# Substitutions in a minibinder against a Myroides histidine kinase

A methionine lies at the heart of this site on a histidine kinase from Myroides, amid hydrophobic side chains bordered by acidic ones. Facing it is a 64-residue minibinder. All structures and binding outcomes described here are computed, and none comes from a laboratory measurement.

Target sequence: MGMISCSKHGLSGILSCMGQDLVDKIQLGEEVLSTSLCKIKVVMHIDIEDKLEFSYVLSLETKDRLKLADRYEISKDEDLTSLDSLYKSLGVICVRCFAEYQYKDAFKGFLIGAEVL

Starting binder: GREFTAEDLRLERELIFAFYRRLRRNKDISKERKRRAIRKFREEMSSPYFPLDKEEMFSFIFNQ

Each variant is made from the incumbent, the best design so far, and compared with it. Substitutions always refer to the binder.

## L23K

Q: Leu23, in the binder's first helix, rests against target Ile46. What happens with lysine here?

A: The variant scores far below the incumbent and is discarded. Lys23 still reaches Ile46, but probably pays for bringing a charge to a hydrophobic surface. The binder's second helix also changes its contacts: Lys34 and Ile38 stop packing against target Asp50 and Leu52, respectively, while binder Phe41 picks up Leu52.

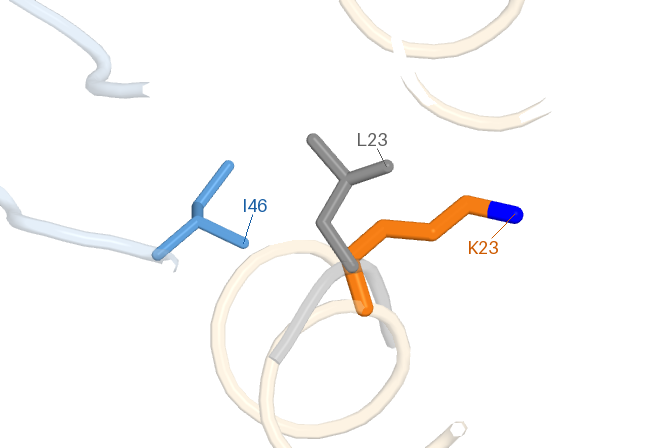
L23K beside target Ile46, with the old side chain gray, the new one orange and the target residue blue. Throughout, dashed lines are the polar contacts of just the one model drawn; only those that persist from model to model count as bonds in the text.

## R24A

Q: Arg24, in the binder's first helix, lies against target Ile46 and Lys76 and forms a salt bridge with Asp77. How does alanine compare?

A: It makes a poorer predicted binder, so arginine stays. Ala24 only grazes Ile46, and binder Tyr20 trades its hydrogen bond to the target's Ile74 backbone for bonds to the backbone of Ser75 and Lys76. Losing both the charge pair and the long side chain's packing likely explains the decline.

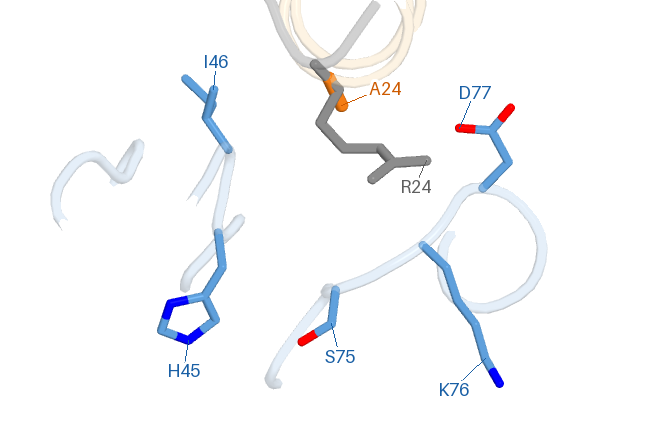
R24A with target Ile46, Lys76 and Asp77.

## L9T

Q: Early in the first helix, binder Leu9 touches target Gly91. What does the smaller, polar threonine do?

A: The variant scores about level with the incumbent, which remains. Thr9 touches Gly91 and also target Val92, suggesting that this spot does not require leucine's bulk.

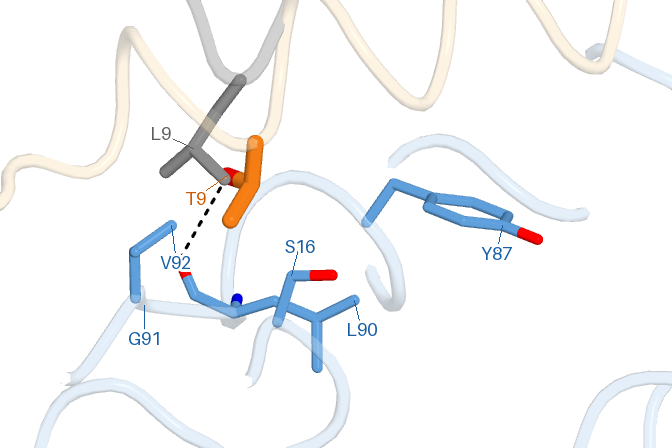
L9T near target Leu90, Gly91 and Val92.

## L9N

Q: What if asparagine replaces the same Leu9, opposite target Gly91?

A: Predicted binding is essentially unchanged, and leucine is retained. Asn9 exchanges the Gly91 contact for a hydrogen bond to the backbone of target Leu90, and binder Arg13 gains a salt bridge with target Asp84. These polar interactions may only repay the cost of displacing water.

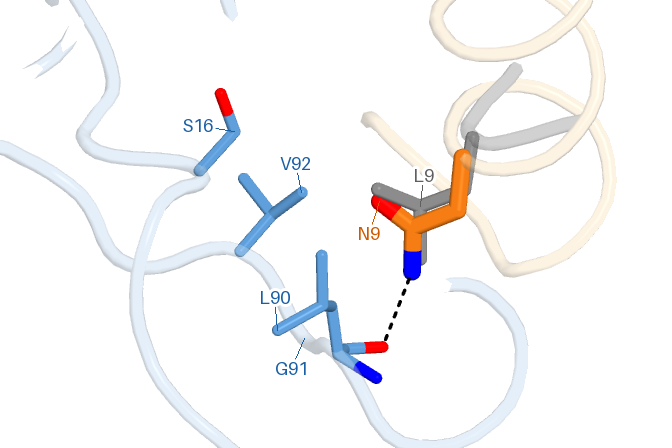
L9N alongside target Ser16, Leu90 and Gly91.

## R21F

Q: Binder Arg21 extends from the first helix across target Asp77 and Leu80. How does phenylalanine fare?

A: It is predicted to destabilize the complex severely and is dropped. The modelling gives no reliable placement for Phe21, so contacts cannot explain the result. A rigid ring may be hard to fit here, but that is conjecture.

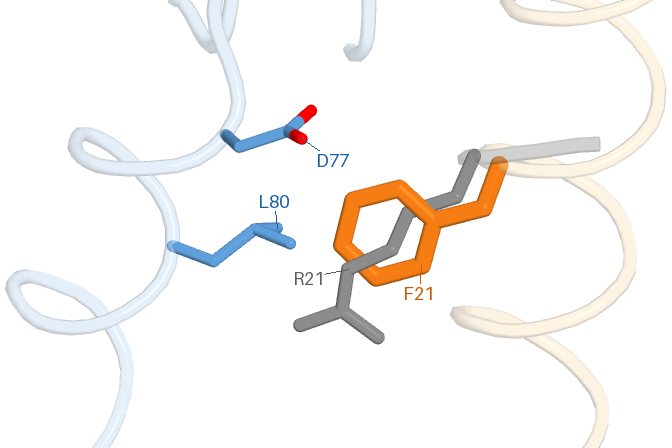
R21F with target Asp77 and Leu80.

## Y20S

Q: Tyr20, in the binder's first helix, nestles among target Met44, His45, Ile46, Leu52, Ile74 and Leu80, hydrogen bonding to the backbone of His45 and Ile74. What follows from substituting serine?

A: This variant is a poorer predicted binder and is set aside. Ser20 keeps only the Met44 contact, and binder Arg21 loses touch with target Leu80. Serine has a hydroxyl too, but seems too short to reach the same backbone groups or fill the ring's space.

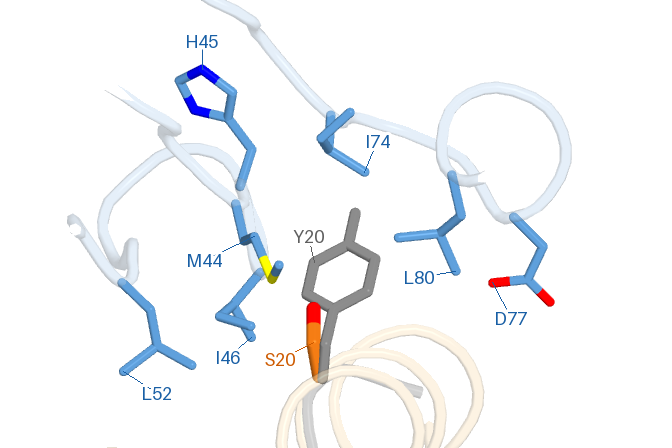
Y20S among target Met44, His45, Ile74 and Leu80.

## R42H

Q: In the second helix, binder Arg42 just brushes target Lys51. What is the effect of histidine?

A: The two designs score about alike, so the incumbent stands. His42 settles against target Phe54, a contact that apparently adds little.

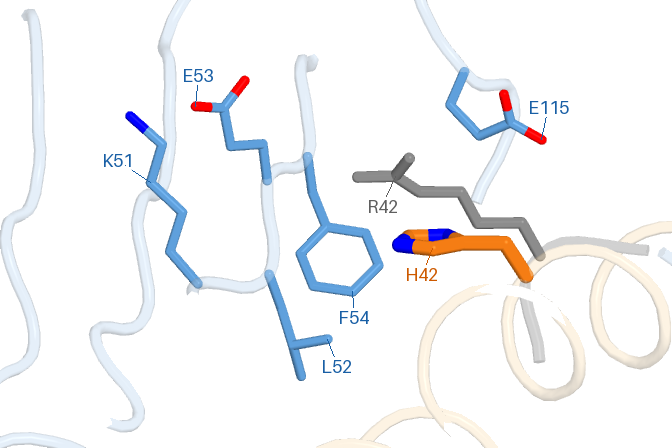
R42H near target Lys51 and Phe54.

## S46A

Q: Binder Ser46 sits in a loop, in marginal contact with target Met1. What does replacing it with alanine change?

A: The predicted stability of the complex hardly moves, and serine stays. Ala46 meets Met1 just as lightly, which suggests that the hydroxyl contributes little.

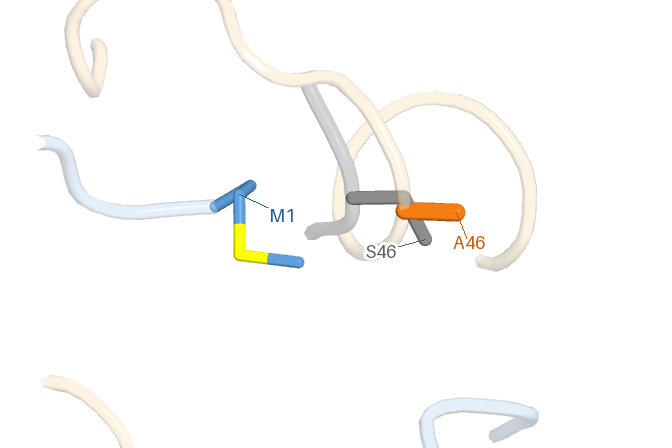
S46A beside target Met1.

## M45L

Q: Met45, in the binder's second helix, shares a backbone-to-backbone hydrogen bond with target Met1. How does leucine perform?

A: It gives a comparable predicted binder and is not carried forward. Leu45 lies against target Met1 and Phe54 without the hydrogen bond, so the gain and loss may cancel.

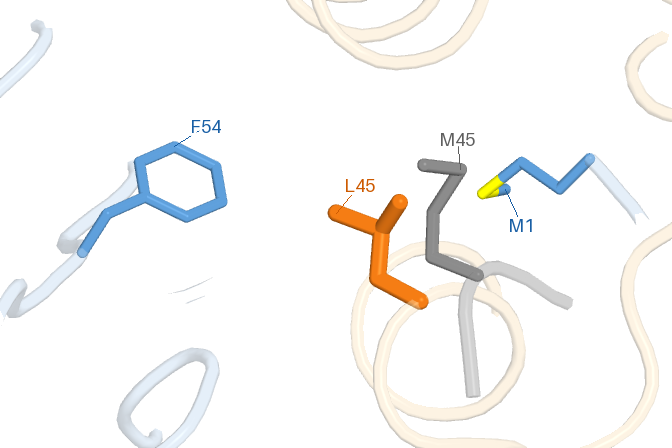
M45L with target Met1 and Phe54.

## I16W

Q: Binder Ile16, midway along the first helix, fits against target Met44 and Phe54. What does the larger tryptophan do?

A: The variant scores below the incumbent, and isoleucine is kept. Trp16 contacts target Leu52 and Phe54 but leaves Met44, while binder Phe19 loses its own contact with Leu52. The large ring probably disrupts packing that the compact isoleucine allows.

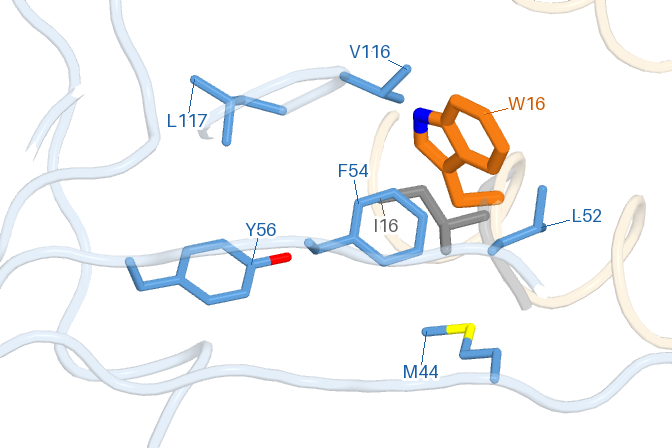
I16W among target Met44, Leu52 and Phe54.

## R13M

Q: Arg13, in the binder's first helix, leans on target Tyr87. What happens with uncharged methionine?

A: Predicted binding holds steady, and the incumbent is unchanged. Met13 preserves the Tyr87 contact, implying that a long side chain against the ring serves with or without a charge.

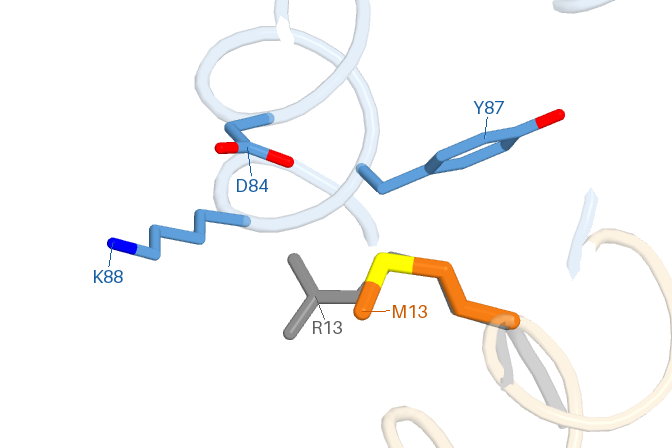
R13M near target Asp84, Tyr87 and Lys88.

## Y49N

Q: The binder's loop residue Tyr49 skims target Met1, Gly2 and Met3. How does asparagine compare?

A: The variant scores on a par with the incumbent and is not adopted. Asn49 has no lasting contact with the target, so the ring's light touch appears dispensable.

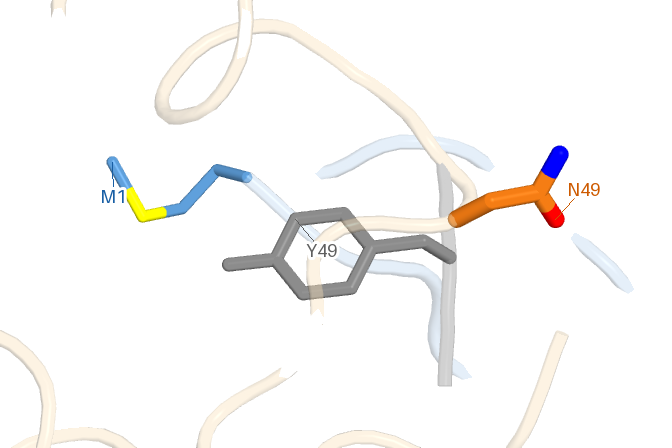
Y49N with target Met1.

## R21L

Q: Binder Arg21 still lies across target Asp77 and Leu80. What does leucine do in its place?

A: It is about as good a predicted binder, and arginine remains. Leu21 maintains both contacts, and binder Arg13 gains a salt bridge with target Asp84. Since the charge at position 21 can go, phenylalanine's earlier penalty more likely reflects its size or shape.

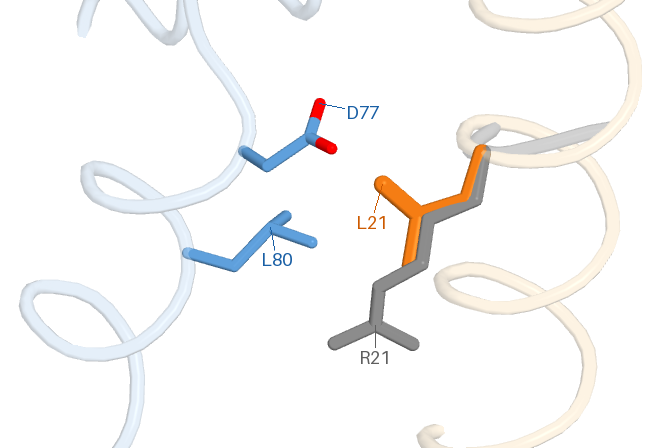
R21L beside target Asp77 and Leu80.

## Y20W

Q: Binder Tyr20 occupies the hollow around target Met44, Ile74 and Leu80, bonding to the backbone of His45 and Ile74. How does tryptophan fare?

A: The variant scores above the incumbent and takes its place. Trp20 keeps the His45 hydrogen bond and extends its packing to target Ser75, Lys76 and Asp77, although it gives up the Ile74 bond and packing against His45 and Ile46. Binder Arg21 leaves target Leu80 and forms a salt bridge with Asp77. The broader ring probably fills the hollow more fully while still offering a hydrogen bond donor, consistent with the loss seen for serine.

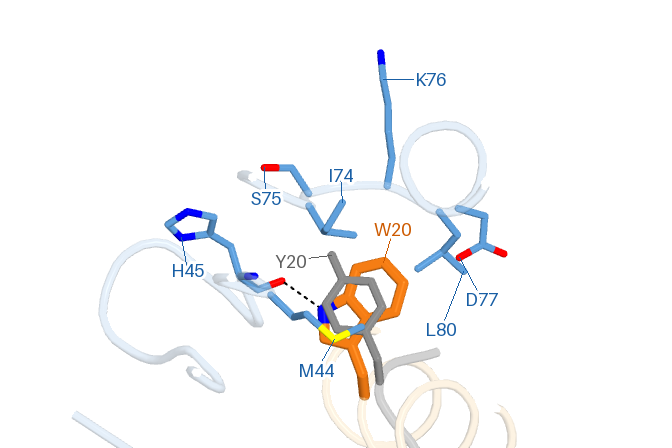
Y20W among target Met44, His45, Ser75, Lys76 and Asp77.

## Y49D

Q: With Trp20 in place, the binder's loop residue Tyr49 rests on target Met3. What follows from substituting aspartate?

A: The substitution is predicted to stabilize the complex, making Y20W+Y49D the incumbent. Asp49 itself makes no persistent target contact. Instead, binder Glu12 meets target Met1, binder Ser46 forms a backbone hydrogen bond with that same residue, and binder Pro48 touches target Met3.

The benefit may therefore be indirect, through a loop that settles differently against the start of the target chain. Asparagine brings no such gain, which hints at a role for charge, but it is tested only alongside Tyr20, so the comparison is imperfect.

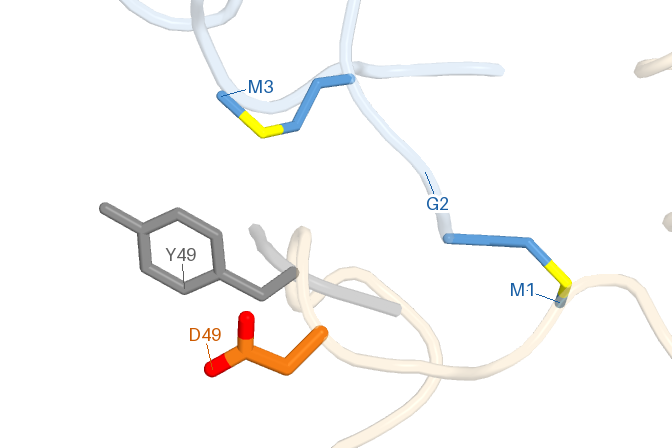
Y49D near target Met1, Gly2 and Met3.

## A6K

Q: Ala6, near the start of the binder's first helix, has no consistent contact with the target. What does lysine do here?

A: The variant scores much the same as the incumbent, so alanine stays. Lys6 hydrogen bonds to target Gln20, and binder Phe4 gains contact with target Met1. A peripheral bond from a flexible side chain is probably worth little in competition with water.

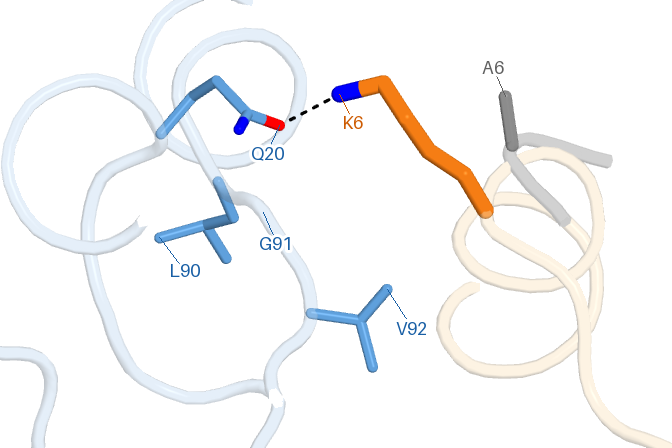
A6K with target Gln20, Leu90, Gly91 and Val92.

## Y20W+Y49D

The best design overall carries Y20W+Y49D. It is a far better predicted binder than the starting design, and its interface is modelled with confidence.

Final binder: GREFTAEDLRLERELIFAFWRRLRRNKDISKERKRRAIRKFREEMSSPDFPLDKEEMFSFIFNQ

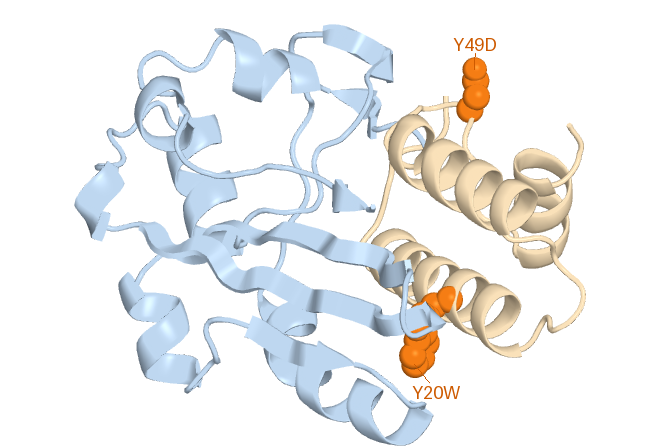
The final complex, with the target pale blue, the binder pale orange and the Y20W+Y49D side chains as orange spheres.

## What this target wants from a binder

The predictions favor a hydrophobic face on the binder's first helix, anchored at position 20 by a large aromatic residue that can hydrogen bond to the backbone of target His45. Tryptophan is the best of those tried. Around it, they favor compact Ile16 against target Met44 and Phe54, and nonpolar Leu23 against target Ile46. Binder Phe17 and Phe19 complete this face, though neither is varied.

At the acidic border, the predictions favor keeping binder Arg24 paired with target Asp77. Binder Lys31, Lys34 and Arg35 form further modelled salt bridges with the target patch of Asp47, Glu49 and Asp50, but their contribution is untested. In the binder's loop, aspartate is preferred at position 49 alongside Trp20, apparently for its effect on other contacts.

Binder positions 6, 9, 13, 42, 45 and 46 tolerate the substitutions tried, yet new contacts there bring no predicted gain. The changes to avoid are lysine at 23, short side chains at 20 or 24, and bulky rings at 16 or 21.